User: An aromatic tyrosine sits amid leucines and a methionine at this site on a Bacillales nucleotidyltransferase, with charged residues all around. The binder is a 76-residue minibinder.

The target sequence is: MLLDEIEKDKDNILDIFDRYGASNVRIMGSVSKREETELSDIDFVVTLYKLPDGKSDLVRYMGLLKDLESYFKRNIDLADEEQICTMYRKALSEAYHLER

The starting binder is: SLSKEAKESLEDLKEAVIEYLEDELGDKFTDEIIDEAEEAFDRAVEVKKKITDDPRLLRKLVWREMAKFIKRAIRQ

Computed backbone of the complex, before any changes:
Amino acid sequence: MLLDEIEKDKDNILDIFDRYGASNVRIMGSVSKREETELSDIDFVVTLYKLPDGKSDLVRYMGLLKDLESYFKRNIDLADEEQICTMYRKALSEAYHLER
Amino acid sequence: SLSKEAKESLEDLKEAVIEYLEDELGDKFTDEIIDEAEEAFDRAVEVKKKITDDPRLLRKLVWREMAKFIKRAIRQ
């Protein structure tokens, strides 16, 4: 399943996030439950803390998204931790943590 | 109503979205795309301001919606 492939290559994957200042990488949704199909998105939640200005935050986010989609060859749903509302807190607490 | 800080942050973001689209689309960048992006932006603001009036969080919520718009526009 995709989680096993992700863990095998996690250092390279985490390097992508590191280049864009994204940390605390978590996987949610069908992939975290090992219920994904070939058409499933990969749902990431990250901490995307500090941006120097408005253009930097959008350009950085879109760059990270583009690099992840290029790496995985799948649609990526990328959210910042603060974008997740309280009704998703349980799902977030059950997320798969991708750590070195 | 939105604070001055929130309005300024959102106008900055709207400009950033338009500039990003211009850079990415090149010769495909049109007045129609500008109009569509601004309309999507304004709609996102109207929806997301019901969730929060905090300028930083509101910007992030609108920004995520505009990222979806950008992806669709670029892939067409």
């Amino acid at each position: 399943m995709l989680l096993d492939e992700i863990e095998k290559d996690k250092d390279n994957i985490l390097d992508i996030f590191d280049r864009y200042g994204a940390s605390n990488v978590r996987i949610m949704g069908s992939v975290s439950k090992r219920e994904e199909t070939e058409l499933s998105d990969i749902d990431f939640v990250v901490t995307l803390y500090k941006l120097p200005d408005g253009k930097s935050d959008l350009v950085r986010y879109m760059g990270l998204l583009k690099d992840l989609e290029s790496y995985f060859k799948r649609n990526i749903d990328l959210a910042d931790e603060e974008q997740i509302c309280t009704m998703y807190r349980k799902a977030l607490s059950e997320a798969y943590h991708l750590e070195r | 109503s939105l604070s001055k800080e929130a309005k300024e942050s959102l106008e900055d973001l709207k400009e950033a979205v338009i500039e990003y689209l211009e850079d990415e689309l090149g010769d495909k960048f049109t007045d129609e795309i500008i109009d569509e992006a601004e309309e999507a932006f304004d709609r996102a603001v109207e929806v997301k301001k019901k969730i929060t009036d905090d300028p930083r969080l509101l910007r992030k919520l609108v920004w995520r919606e505009m990222a979806k718009f950008i992806k669709r526009a670029i892939r067409q």

How do they meet?

Advisor: The structures and binding effects here may be plausible, but all are computed and none is measured. That tyrosine is the target's Y61. The binder's third helix lies across it and reaches the target's acidic D77, D80, E82 and E69, while the first helix covers the target's K55, L58 and M62. Each round makes a replacement in the binder and compares it with the parent sequence, the best design so far.

User: Predict the consequence of R56E for target engagement.

Advisor: Probably weaker engagement. The binder's R56, early in the third helix, forms a salt bridge with the target's E82. Glutamate pairs with the target's K50 instead, but puts negative charge beside E82, and the binder's W63 loses contact with the target's L48. The exchange appears unfavorable in this setting, so the parent sequence stays.

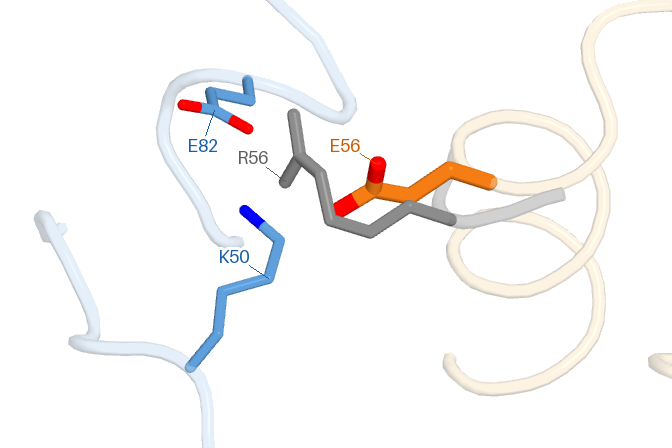
R56E is shown with the target's K50 and E82, the old side chain in gray, the new one in orange and target residues in blue. Here and below, any dashes link polar atoms that lie close in one sampled model; only those that persist from model to model count as bonds in the text.

User: What is the expected binding outcome of K60R?

Advisor: Probably greatly diminished binding, so it is dropped. The binder's K60, in the third helix, lies against the target's D80, forms salt bridges with D80 and E82, and hydrogen-bonds through its backbone to Q83. With arginine, the complex cannot be modelled reliably. The charge is the same, which suggests that lysine's compact tip fits where a broad guanidinium group does not.

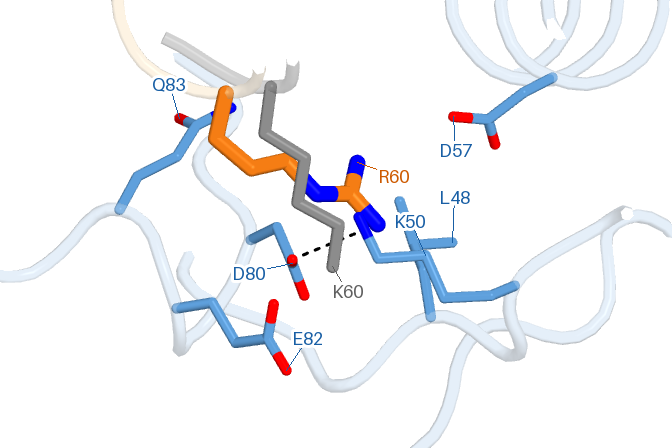
K60R is shown near the target's D57, D80, E82 and Q83.

User: Determine whether binding rises after L57F.

Advisor: No, it is predicted to fall, and leucine stays. Both side chains rest against the target's E82 from the third helix. With phenylalanine, the binder's E19 and D23 gain contacts with the target's K55, but its W63 and R64 lose their packing on the target's L48 and Q83. The bulky ring may shift how the helix sits.

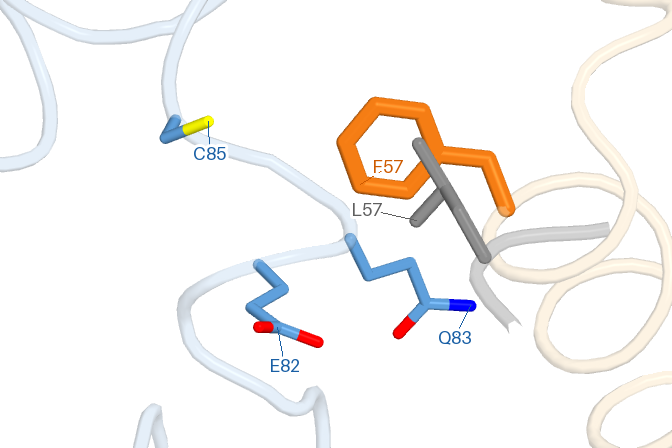
L57F is shown beside the target's E82, Q83 and C85.

User: Predict the consequence of R56A for target engagement.

Advisor: Probably weaker engagement. Alanine gives up the salt bridge to the target's E82 and offers no lasting contact in return. The binder's L57 also leaves E82 and its W63 leaves the target's L48, although its Y20 gains the target's L58. Losing the charged partnership plausibly loosens this end of the helix, and the parent sequence is kept.

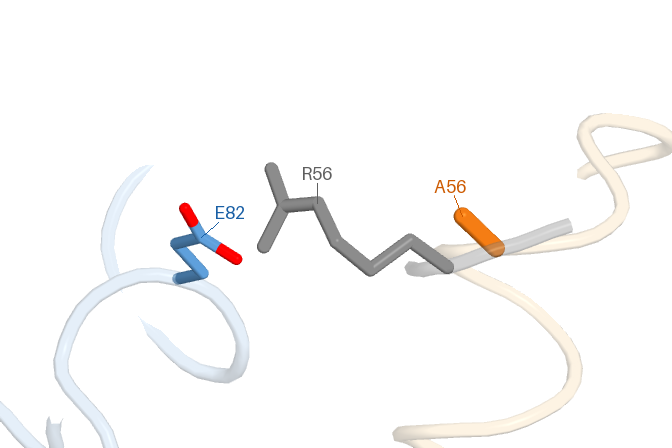
R56A is shown with the target's E82.

User: What is the expected binding outcome of K71F?

Advisor: Probably sharply diminished binding, and it is discarded. Late in the third helix, the binder's K71 lays its hydrocarbon stem on the target's L65 and pairs its charge with E69. The phenylalanine variant yields no trustworthy bound arrangement. A rigid, uncharged ring presumably cannot do both of lysine's jobs.

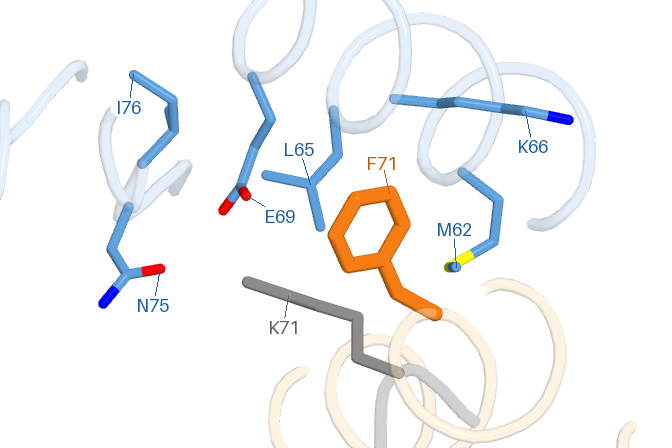
K71F is shown among the target's L65, K66, E69, N75 and I76.

User: Determine whether binding rises after W63R.

Advisor: Yes, it is predicted to rise, and this becomes the parent sequence. The binder's W63, midway along the third helix, presses against the target's L48, D57, L58 and Y61. Arginine retains the packing on L58 and Y61 and forms a salt bridge with D57, so it likely suits a spot that is both greasy and acidic. Around the target's Q83, the binder's L57 gains contact while K60 and R64 lose theirs, and the binder's K71 comes off the target's L65.

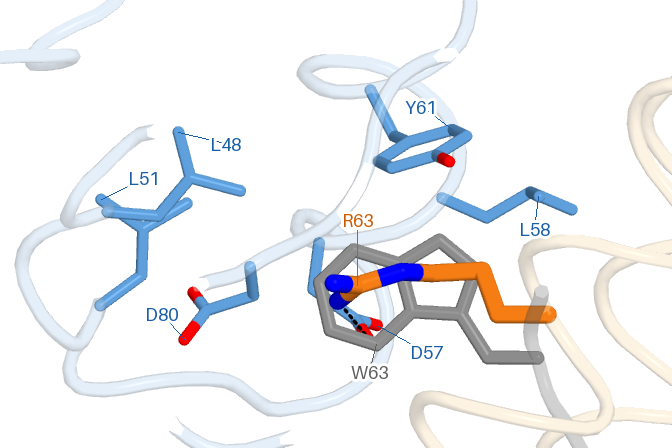
W63R is shown with the target's L48, D57, L58 and Y61.

User: Predict the consequence of Y20K for target engagement.

Advisor: Probably much weaker engagement, so tyrosine stays. From the first helix, the binder's Y20 covers the target's V59 and M62. With lysine, no dependable docking emerges. The likely cost is trading a broad ring for a thin, charged chain on a hydrophobic surface.

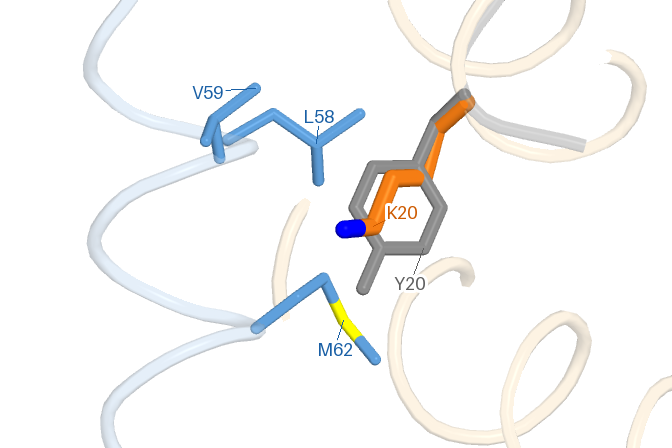
Y20K is laid onto the earlier design's pose beside the target's L58, V59 and M62.

User: What is the expected binding outcome of R56E in the current parent sequence?

Advisor: Probably improved binding, and it is carried forward with W63R. Here the binder's R56 pairs with the target's E82 but also sits near the like charge of the target's K50. Glutamate reverses this, pairing with K50 while lying close to E82, and the binder's A16 gains contact with the target's K55.

Glutamate has the same partners as in the first round, when predicted binding fell. The background differs by W63R, which may position the helix so that K50 matters more.

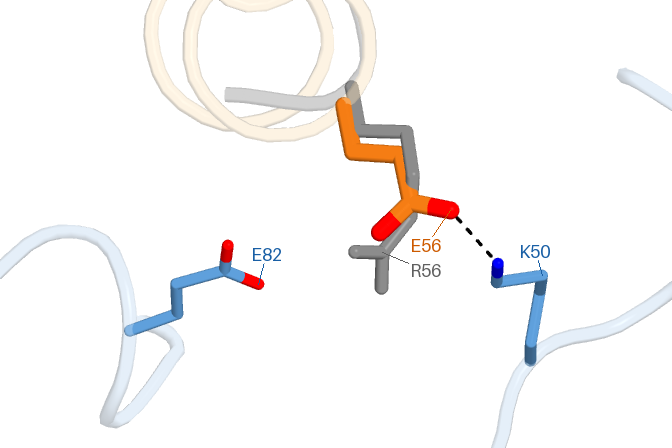
R56E is shown with the target's K50 and E82.

User: Determine whether binding rises after L57P.

Advisor: No, predicted binding stays about flat, and the parent sequence is unchanged. The binder's L57 now touches the target's E82, Q83 and T86. Proline keeps only E82, while the binder's E56 is no longer close to that acid. Less repulsion may offset less packing, and proline is often tolerated near the start of a helix.

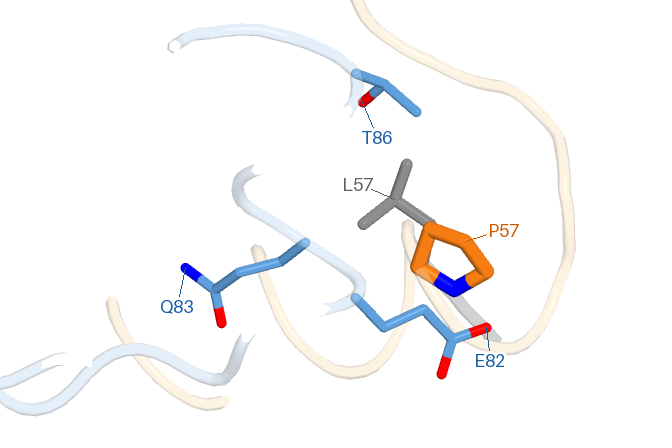
L57P is shown beside the target's E82, Q83 and T86.

User: Predict the consequence of T52S for target engagement.

Advisor: Probably little change in engagement, so threonine stays. Neither residue holds onto the target from this loop before the third helix. The binder's L57 loses contact with the target's E82, apparently at little cost.

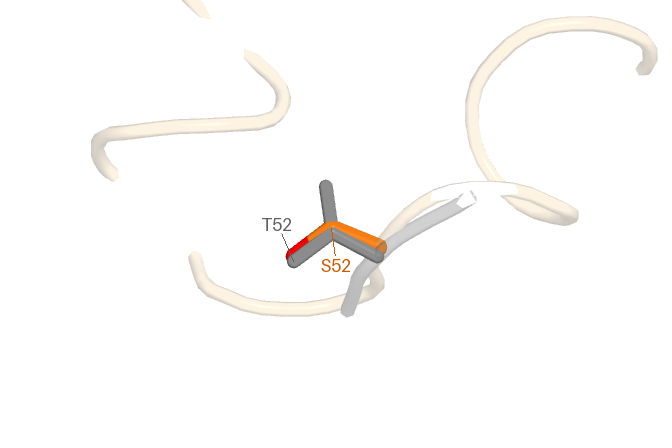
T52S is shown with no target residue close enough to draw.

User: What is the expected binding outcome of D27E?

Advisor: Probably unchanged binding, and it is not adopted. This binder position lies in the loop after the first helix, where neither acid makes lasting contact with the target.

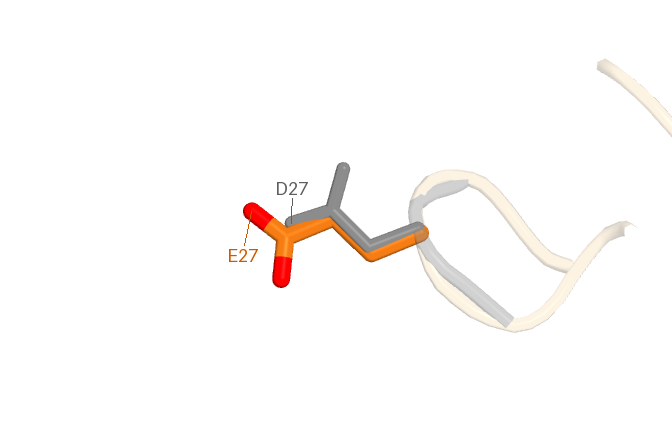
D27E is shown with no target residue in range.

User: Determine whether binding rises after I33V.

Advisor: No, it is expected to stay level, and isoleucine remains. Neither side chain engages the target from the binder's second helix, so trimming a methyl group here seems to matter little.

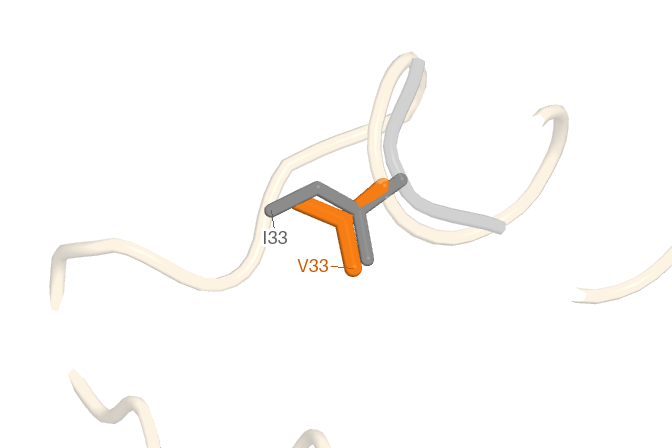
I33V is shown without any nearby target residue.

User: Predict the consequence of E19D for target engagement.

Advisor: Probably no real change in engagement, so glutamate stays. The binder's E19, in the first helix, leans on the target's K55 and forms a salt bridge with it. The shorter aspartate keeps the touch but loses the bridge. Elsewhere, the binder's K71 gains packing on the target's E69, and its L57 leaves the target's E82. This bridge seems dispensable, perhaps because the binder's D23 also pairs with K55.

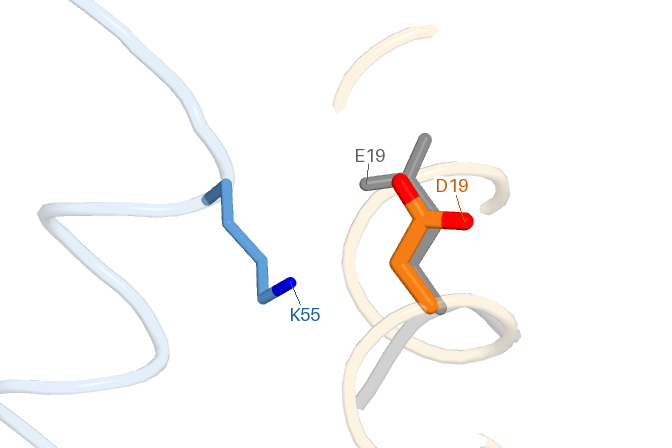
E19D is shown with the target's K55.

User: What is the expected binding outcome of R63Q?

Advisor: Probably diminished binding, so arginine is retained. The binder's R63 pairs with the target's D57 and rests on Y61. Neutral, shorter glutamine loses both and touches the target's L58 instead. In the first helix, the binder's D12 loses its hydrogen bond to the target's G54 backbone, and its A16 leaves L58. Together with W63R, this suggests that the position benefits from both reach and positive charge.

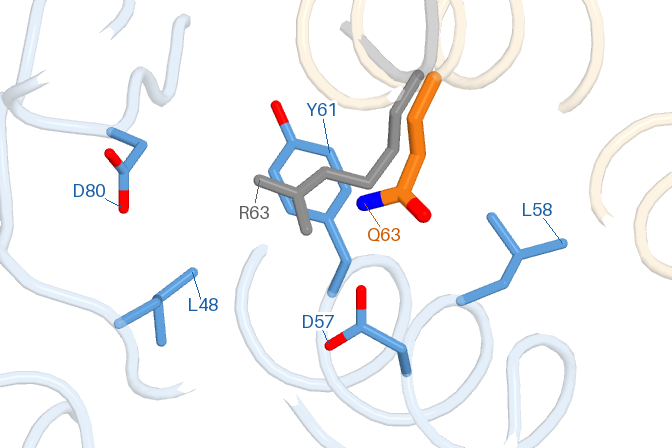
R63Q is shown with the target's D57, L58 and Y61.

User: Determine whether binding rises after L57M.

Advisor: No, it stays roughly flat in the prediction, and leucine is kept. Methionine holds onto the target's Q83 but gives up leucine's contacts with E82 and T86. As with proline, reduced packing here seems to cost little.

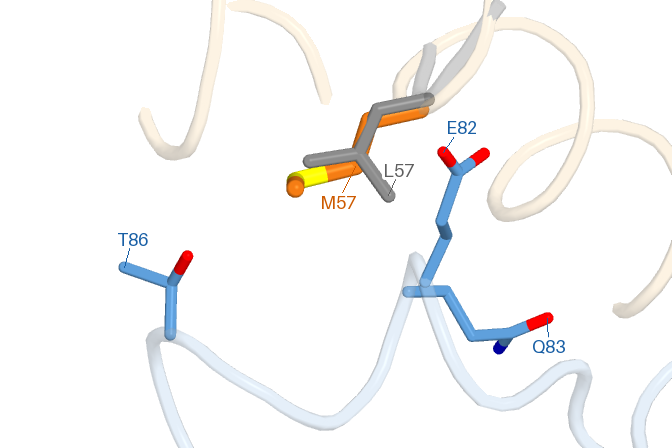
L57M is shown beside the target's E82, Q83 and T86.

User: Predict the consequence of D23G for target engagement.

Advisor: Probably no change in engagement, and the parent sequence stands. The binder's D23, late in the first helix, forms a salt bridge with the target's K55, whereas glycine makes no lasting contact. As with E19D, the other acid may be enough.

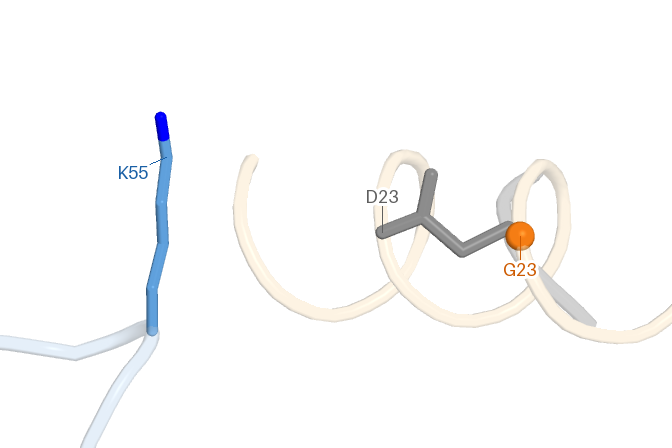
D23G is shown with the target's K55.

User: Which design comes out best overall?

Advisor: The one carrying W63R and R56E, which is predicted to bind far better than the start, with a confidently modelled interface.

Its sequence is: SLSKEAKESLEDLKEAVIEYLEDELGDKFTDEIIDEAEEAFDRAVEVKKKITDDPELLRKLVRREMAKFIKRAIRQ

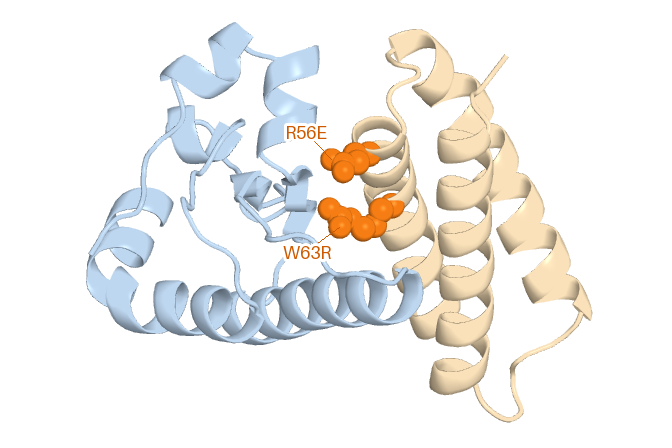
The whole final complex is shown with the target in pale blue, the binder in pale orange and side chains that differ from the start as orange spheres.

User: What does this target want from a binder?

Advisor: The predictions favor a helix of long, positive side chains facing the target's acids: lysine at binder position 60 for D80 and E82, arginine at 63 for D57 and Y61, and lysine at 71 for E69. The binder's R64 and R75 add salt bridges to the target's D77 and E69, though neither is varied here. With R63 in place, glutamate is favored at binder position 56, facing the target's K50.

The target's L58, V59 and M62 call for hydrophobic cover from the binder's Y20, supported in the model by A16, V17, A67 and I70. Binder position 57 tolerates leucine, methionine or proline, either acid facing the target's K55 appears individually expendable, and conservative replacements at 27, 33 and 52 change little.

The predictions argue most strongly against arginine at binder position 60, phenylalanine at 71 and lysine at 20. They also disfavor glutamine at 63 and, at least alongside W63, phenylalanine at 57 and alanine or glutamate at 56.